# Mutating a nanobody against a bacterial YHS domain-containing protein

The target is a YHS domain-containing protein from bacteria.

Target sequence: MKGDENDPDEFSVVENKKIYFCCGSCVSKFDENQAYYIKAIPELQKKFTDAELKKIGVDKVELLEQRFCPIYPERIINPNSKTIEYKGKTIYLWSSSAARRWARDADRYYEEAVNAGILK

Starting nanobody, numbered sequentially along the chain: QVQLQESGGGLVQPGGSLRLSCAASGFAFSDNNMRWYRQAPGEEREFVAFISKSGTTINYADSVKGRFTISRDNGKNTLYLQMNSLKPEDTAVYFCVARNSSGSKSWGQGTQVTVSS

Computed backbone of the complex, before any changes:
């Protein structure tokens, strides 16, 4: 979500707070899943009062067991992320591009993701 | 070719209402999150309102809450901003902006809103 270099033109506004991101794709994912990401990222959650968090709906969020994309491991996935089935497991992926890369070499990516602690 | 065309601006007295439209063509409107921005002369662009592609998440700037309503009609590829109880400080050029799932932005040309006695 946050990177080393936030782009001053890439932000979202929630409860009159500007939240900056490193890229436009992060802004899009955040805007489609605001309550989820606020709950998933403690540094964002701390920016809001308990009343604001309840108004946003953070108290109703259930976090997924999978936190990161196996293809782009710095990206936090969300319940609306692309999914692919792998040996009976649902794998969440950041994008259609990630899904295509996964499908080309699923066994290798799965093994790497398990070794990295991203998948079980 | 992505195109966004705003309309509905004009001159209105304080307390009046306007409805802005933003007609989209050349892209999958229903796959885009939409925003309204405004810019007064000599000012930086200011966020006004946001609506998600599904229409289920809506955010407003505090300065317009309770007076403005953002909506969309995905069947007509059109974004709307209903502006009520207009004040002189609402005077600005209003822009619609589309952002797709890849994060790319497309801007409209803007429509002038002037609130004056």
């Amino acid at each position: 979500m946050k990177g080393d270099e936030n782009d001053p033109d890439e932000f979202s506004v929630v409860e009159n707070k500007k939240i900056y991101f490193c890229c436009g794709s992060c802004v899009s994912k955040f805007d489609e899943n605001q309550a989820y990401y606020i709950k998933a990222i403690p540094e964002l959650q701390k920016k809001f009062t308990d009343a604001e968090l309840k108004k946003i709906g953070v108290d109703k969020v259930e976090l997924l067991e999978q936190r990161f994309c196996p293809i782009y491991p710095e990206r936090i996935i969300n319940p609306n992320s692309k999914t692919i089935e792998y040996k009976g497991k649902t794998i969440y992926l950041w994008s259609s591009s990630a899904a295509r890369r996964w499908a080309r070499d699923a066994d290798r990516y799965y093994e790497e993701a398990v070794n990295a602690g991203i998948l079980k | 070719q992505v195109q966004l065309q705003e309309s509905g601006g004009g001159l209105v007295q304080p307390g009046g209402s306007l409805r802005l439209s933003c007609a989209a063509s050349g892209f999958a409107f229903s796959d885009n999150n939409m925003r309204w921005y405004r810019q007064a002369p000599g000012e930086e662009r200011e966020f006004v309102a946001f609506i998600s592609k599904s229409g289920t998440t809506i955010n407003y700037a505090d300065s317009v809450k309770g007076r403005f309503t953002i909506s969309r009609d995905n069947g007509k590829n059109t974004l709307y901003l209903q502006m009520n109880s207009l004040k002189p400080e609402d005077t600005a050029v209003y822009f619609c902006v589309a952002r797709n799932s890849s994060g790319s932005k497309s801007w409209g040309q803007g429509t002038q809103v002037t609130v004056s006695s």

Every structure and binding outcome here is a computational prediction, not a measurement.

## Asn33Asp + Phe50Leu + Ser52Val + Ser102Ala

The binder carrying these mutations is predicted to underperform the starting design, which serves as the reference. They add an acid in CDR1, shrink an aromatic side chain in CDR2, and remove hydroxyls from CDR2 and CDR3. Neither design docks reliably, so contacts cannot explain the difference.

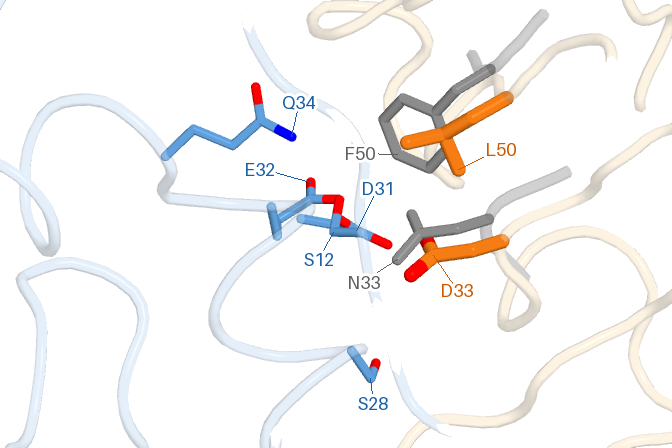
Asn33Asp and Phe50Leu with target Ser28, Asp31, Glu32 and Gln34, with old side chains gray, new ones orange and target residues blue. Throughout, dashed lines are the polar contacts of just the one model drawn; the description keeps to bonds found in a majority of the models.

## Phe50Arg + Lys53Arg + Thr57Tyr + Ser101Leu

This set is likely detrimental to binding relative to the reference. It brings two arginines and a tyrosine into CDR2 and a leucine into CDR3. The binder's placement remains uncertain, no single mutation can be blamed, and the starting design stays the reference.

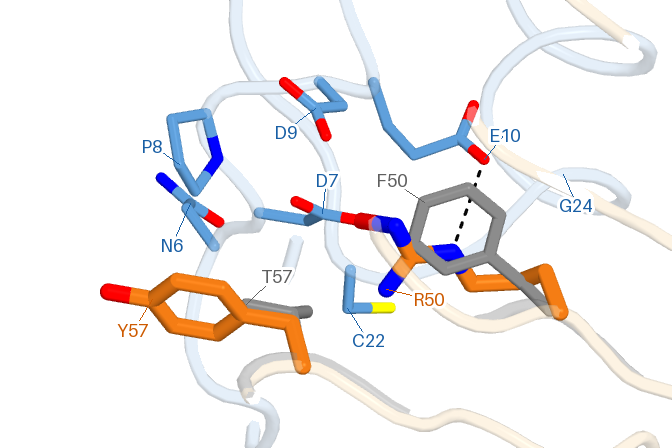
Phe50Arg and Thr57Tyr with target Asp7, Asp9 and Glu10, the old binder overlaid on the new pose.

## Phe50Lys + Thr57Arg + Ser101Thr + Ser102Thr

Swapping in these residues is expected to leave a weaker binder. CDR2 gains two positive charges and CDR3 two branched side chains, but there is still no dependable pose to interpret. None is kept.

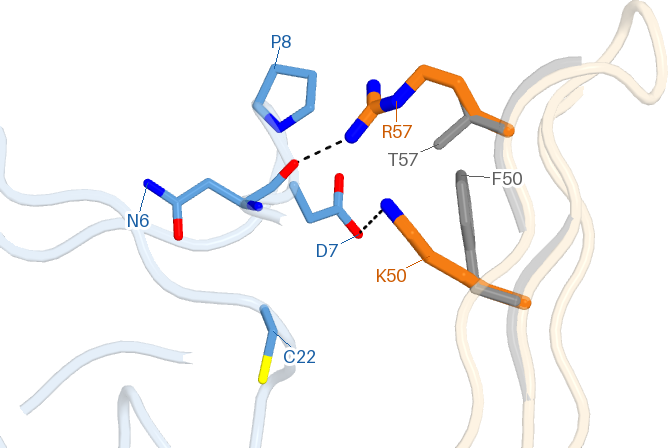
Thr57Arg and Phe50Lys with target Asn6, Asp7, Pro8 and Cys22, the old binder overlaid on the new pose.

## Thr57Ile

The bottom line on Thr57Ile is greatly improved predicted binding. The nanobody now adopts a credible pose, with Ile57 of CDR2 resting against the target's helical residues Glu32 and Gln34.

Isoleucine keeps threonine's branched shape but replaces the hydroxyl with an ethyl group. Even polar side chains have nonpolar stems, and the added carbon plausibly gives these two something to pack against. This mutant becomes the reference.

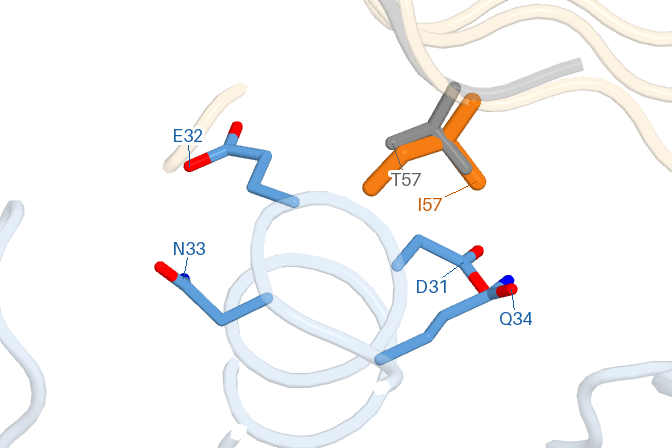
Thr57Ile with target Asp31, Glu32, Asn33 and Gln34.

## Arg35Tyr + Phe50Val + Ser101Thr + Ser102Thr

The modeled complex suggests that these mutations greatly loosen binding. In the reference, Arg35 of CDR1 forms a salt bridge with target Asp31 and a hydrogen bond to the backbone of target Phe11. Binder Phe50 also lies against Asp31, while the two CDR3 serines only graze the target helix.

The mutant has no reliable pose and is dropped. Changing both partners of Asp31 is a plausible cause, though this mutant cannot separate the effects.

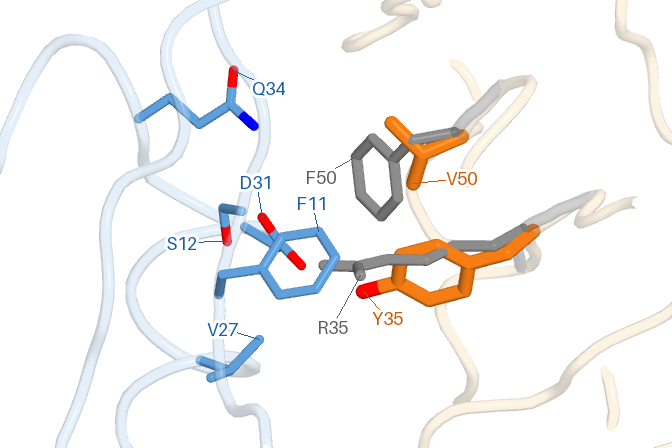
Arg35Tyr and Phe50Val with target Phe11, Asp31 and Gln34, the mutant overlaid on the earlier pose.

## Ala28Thr + Arg35Tyr

This pair is predicted to be strongly unfavorable for binding, and the docking again becomes uncertain. Binder Ala28, in CDR1, has no lasting target contact to lose. Suspicion therefore falls on removing Arg35, since neutral tyrosine cannot reproduce its salt bridge. The reference stands.

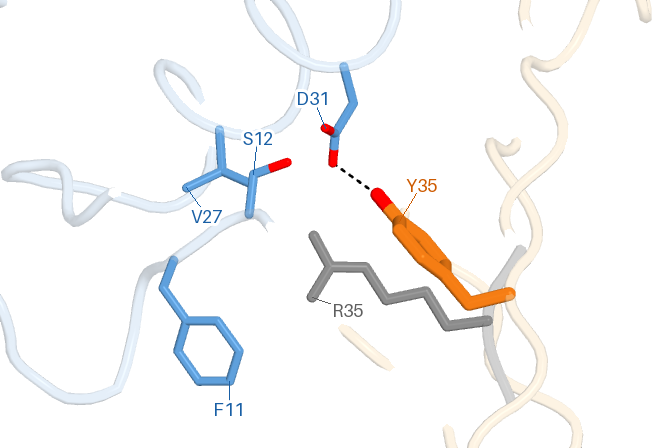
Arg35Tyr with target Phe11, Ser12, Val27 and Asp31.

## Arg35Tyr

Carrying Arg35Tyr alone, the binder is predicted to fall far short of the reference. Tyr35 makes a hydrogen bond to target Asp31, but the salt bridge and the bond to the target's Phe11 backbone disappear. Binder Asn33 also loses its hydrogen bond to target Glu32.

In this background, one neutral hydrogen bond apparently cannot replace a small polar network. Arg35 stays.

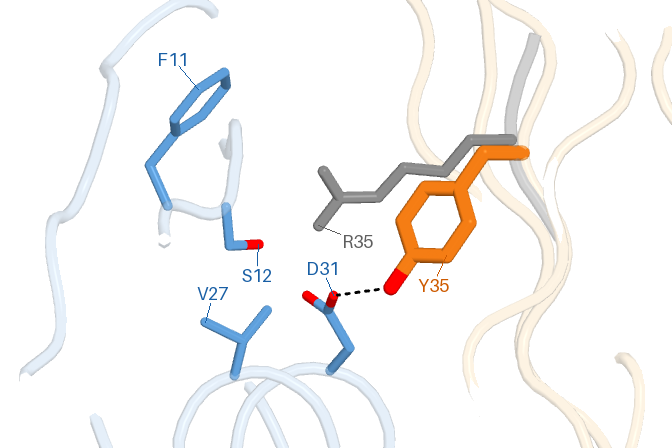
Arg35Tyr on its own, with target Phe11, Ser12, Val27 and Asp31.

## Asn33Leu + Thr56Ser

These mutations are likely about neutral for binding. At CDR1 position 33, asparagine's hydrogen bond to target Glu32 gives way to leucine packing against target Ser28, perhaps an even trade. CDR2 position 56 makes no consistent contact as either threonine or serine. The reference is unchanged.

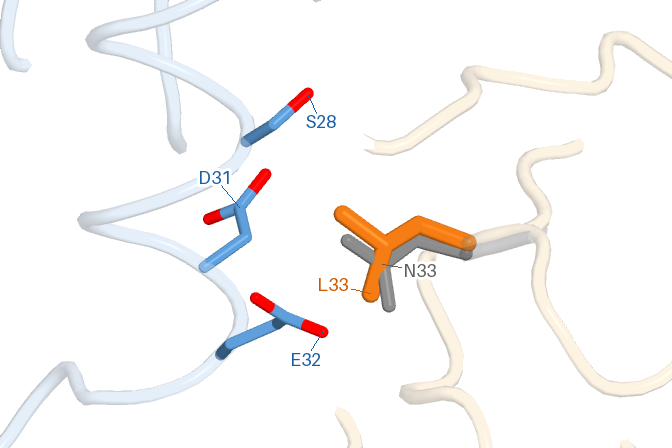
Asn33Leu with target Ser28, Asp31 and Glu32.

## Phe50Asp

Swapping in Phe50Asp is expected to leave a much weaker binder. The reference's ring lies against target Asp31, whereas the mutant finds no convincing pose. Aspartate removes a broad packing surface and would put a negative charge beside another, and either could account for the loss. Phe50 is retained.

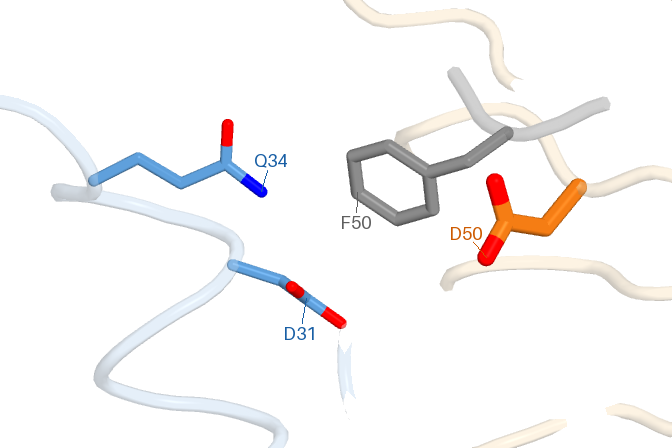
Phe50Asp with target Asp31 and Gln34.

## Phe50Ile + Arg99Lys + Asn100Gln + Ser101Ala

The verdict on this set is far poorer predicted binding. Besides replacing the ring at 50, it alters three CDR3 residues. In the reference, Arg99 forms a salt bridge with target Glu10 and lies along target Val27 and Ser28. Asn100 makes a backbone hydrogen bond with that serine, and Ser101 brushes the helix.

Lysine keeps arginine's charge but lacks its flat guanidinium group, so even a conservative swap may matter. The pose becomes unreliable, the cause is not isolated, and the set is discarded.

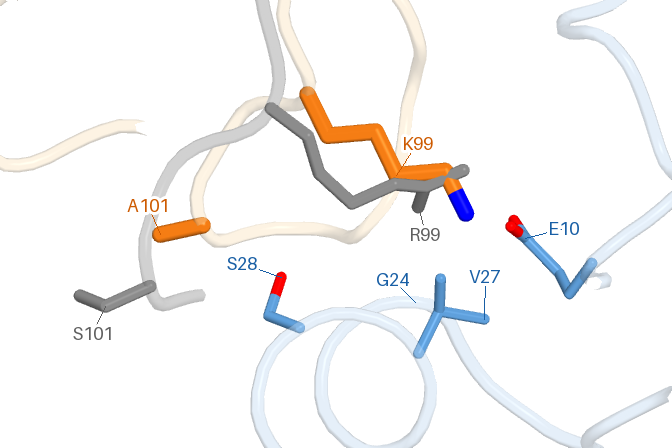
Arg99Lys and Ser101Ala with target Glu10, Gly24, Val27 and Ser28, the mutant overlaid on the earlier pose.

## Arg35Lys + Asn59Leu

The model suggests that this pair loosens binding severely, leaving no trustworthy pose. Lysine could still pair with target Asp31, but is less suited than arginine to reaching the target's Phe11 backbone at the same time. In CDR2, Asn59 touches target Val13 on a strand and hydrogen bonds to target Gln34, a bond that leucine's side chain cannot make. Either loss may contribute, and neither mutation is kept.

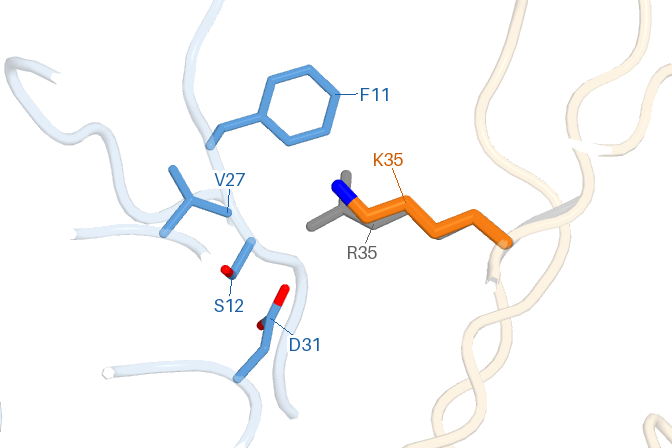
Arg35Lys with target Phe11, Ser12, Val27 and Asp31, the mutant overlaid on the earlier pose.

## Ile57Thr + Arg99His + Ser102Thr + Lys105Arg

The predicted effect here is strongly unfavorable, with no settled docking. Returning to Thr57 undoes the mutation that established the pose, which might be explanation enough. Histidine is also shorter than Arg99 and mostly uncharged, making it a poor partner for target Glu10. Binder Ser102 and Lys105, both in CDR3, have only glancing contacts to lose. The Thr57Ile design remains the reference.

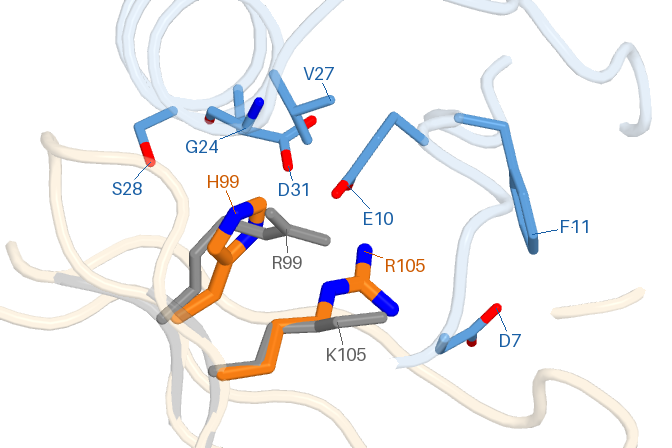
Arg99His and Lys105Arg with target Asp7, Glu10, Val27 and Ser28, the mutant overlaid on the earlier pose.

## Asn33Leu + Arg35Tyr

The binder carrying both mutations is predicted to outperform the reference. Leu33 gives up asparagine's hydrogen bond but packs against target Ser28, Asp31 and Glu32. Tyr35 replaces arginine's contacts with a hydrogen bond to Asp31. Binder Lys53 also exchanges its salt bridge with Glu32 for a backbone hydrogen bond to that residue.

Arg35Tyr alone is very damaging, and Asn33Leu with Thr56Ser is neutral, so the benefit appears to depend on the pairing. Tyrosine may seat the helix in a way that breaks Asn33's bond but offers leucine more surface. Both mutations enter the reference.

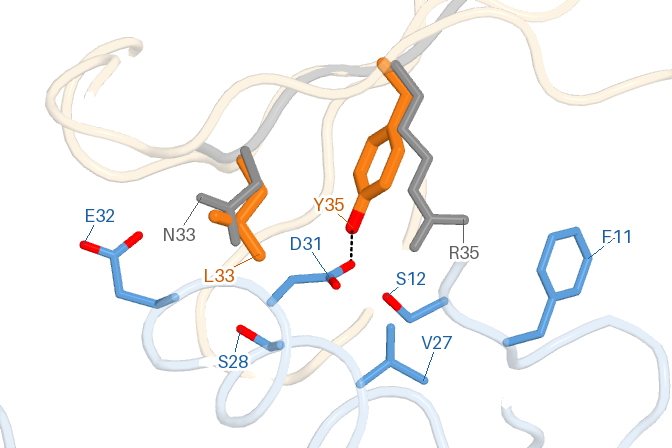
Asn33Leu and Arg35Tyr with target Phe11, Ser28, Asp31 and Glu32.

## Ala28Thr + Thr56Ser + Asn100Asp + Ser102Asp

These mutations are likely beneficial for binding relative to the new reference. Binder positions 28 and 56 still make no persistent contact. Asp100 preserves the backbone hydrogen bond with target Ser28, and Asp102, like the serine before it, only skims target Gly24 and Ser25.

The unchanged contacts do not explain the gain, and no one mutation can take credit. All four are carried forward.

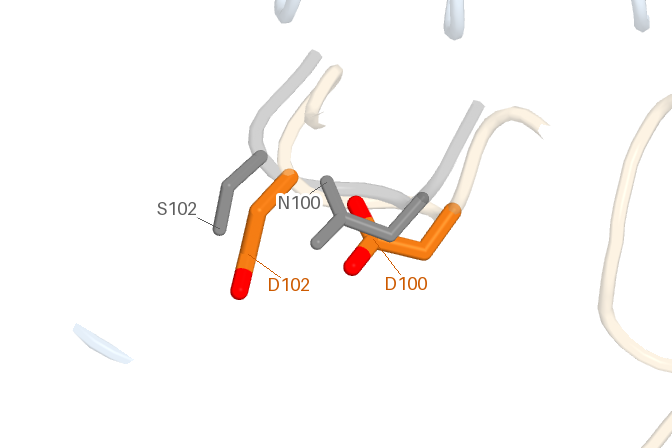
Asn100Asp and Ser102Asp, with no target residue close enough to be drawn.

## Asp100Arg + Ser101Gly

Swapping in this pair is expected to weaken binding greatly. In the reference, Asp100 and Ser101 make backbone hydrogen bonds with target Ser28 and Lys29, respectively, whereas the mutant cannot be placed reliably. Such bonds depend on loop shape, which flexible glycine or a bulky charge reversal could disturb. Both mutations are dropped.

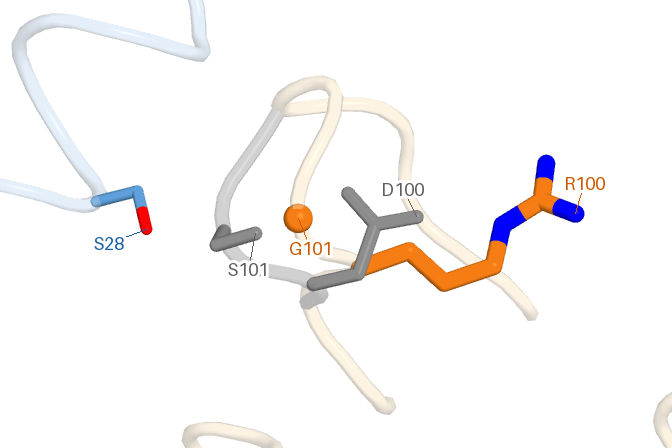
Ser101Gly and Asp100Arg with target Ser28, the mutant overlaid on the earlier pose.

## Phe50Arg

The bottom line on Phe50Arg is much poorer predicted binding. A positive charge might seem a natural partner for target Asp31, yet the ring's packing is lost and no credible pose replaces it. Since both aspartate and arginine are very damaging here, the site probably needs the ring's nonpolar surface more than either charge. Phe50 stays.

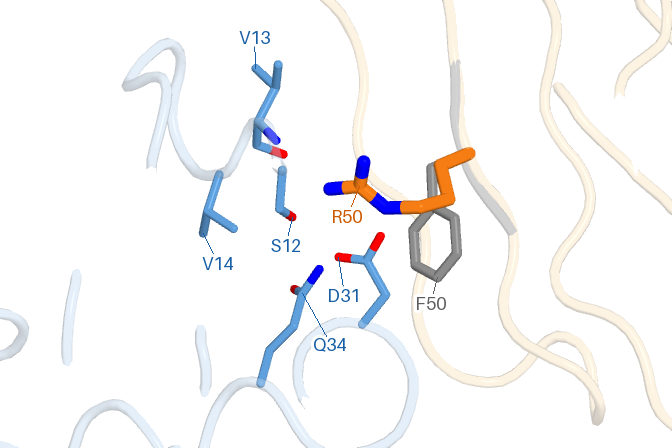
Phe50Arg with target Val13, Asp31 and Gln34, the mutant overlaid on the earlier pose.

## Ser52His + Ile57Ala

The modeled complex suggests that these CDR2 mutations loosen binding. Ser52 only grazes target Asp31 and Glu32, whereas His52 packs against Glu32 and hydrogen bonds to its backbone. Ala57, however, hardly reaches target Gln34, against which Ile57 rests.

Elsewhere, binder Phe47 gains packing against target Phe11, and binder Asp62 gains a backbone hydrogen bond with target Asn16. Binder Lys53 trades its backbone bond with Glu32 for a salt bridge. New contacts do not guarantee improvement, and the lost bulk at 57 may outweigh them. The reference stands.

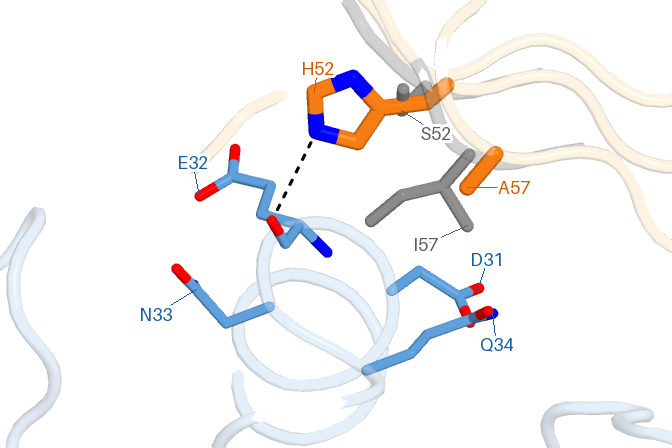
Ser52His and Ile57Ala with target Asp31, Glu32, Asn33 and Gln34.

## The final design

The best design carries Ala28Thr + Asn33Leu + Arg35Tyr + Thr56Ser + Thr57Ile + Asn100Asp + Ser102Asp. It is predicted to bind far better than the start, with moderate confidence in the modeled interface.

Final sequence: QVQLQESGGGLVQPGGSLRLSCAASGFTFSDNLMYWYRQAPGEEREFVAFISKSGSIINYADSVKGRFTISRDNGKNTLYLQMNSLKPEDTAVYFCVARDSDGSKSWGQGTQVTVSS

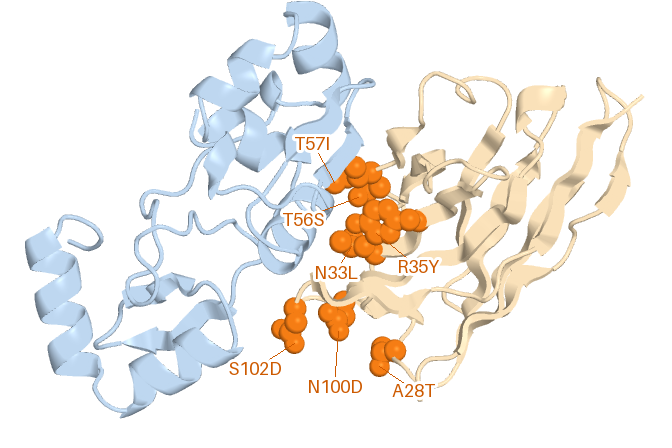
The whole final complex, with the target pale blue, the binder pale orange and side chains that differ from the start as orange spheres.

## What this target wants from a binder

The predictions favor nonpolar packing against the target's largely polar helical surface from Ser28 to Gln34. Binder Ile57 meets Gln34, Phe50 meets Asp31, and Leu33 spans Ser28, Asp31 and Glu32. Tyr35 supplies a hydrogen bond to Asp31, but is favored only alongside Leu33. With Asn33, arginine is preferred at 35.

The favored design also keeps polar contacts whose individual worth is untested. Binder Arg99 pairs with target Glu10, while Asp100, Ser101 and Lys53 make backbone hydrogen bonds along the helix. Binder Asn59 bonds to target Gln34 and packs against Val13 and Val14. From the framework, Phe47 touches target Val13 and Asp62 bonds to target Asn16, although Lys65 sits near the like charge of target Lys55.

The predictions argue against a charge at binder position 50, a smaller side chain at 57 and, less conclusively, replacing Arg99 or combining arginine at 100 with glycine at 101. They favor judging neighboring positions together and keeping good packing, even where an acidic target residue seems to invite a positive charge.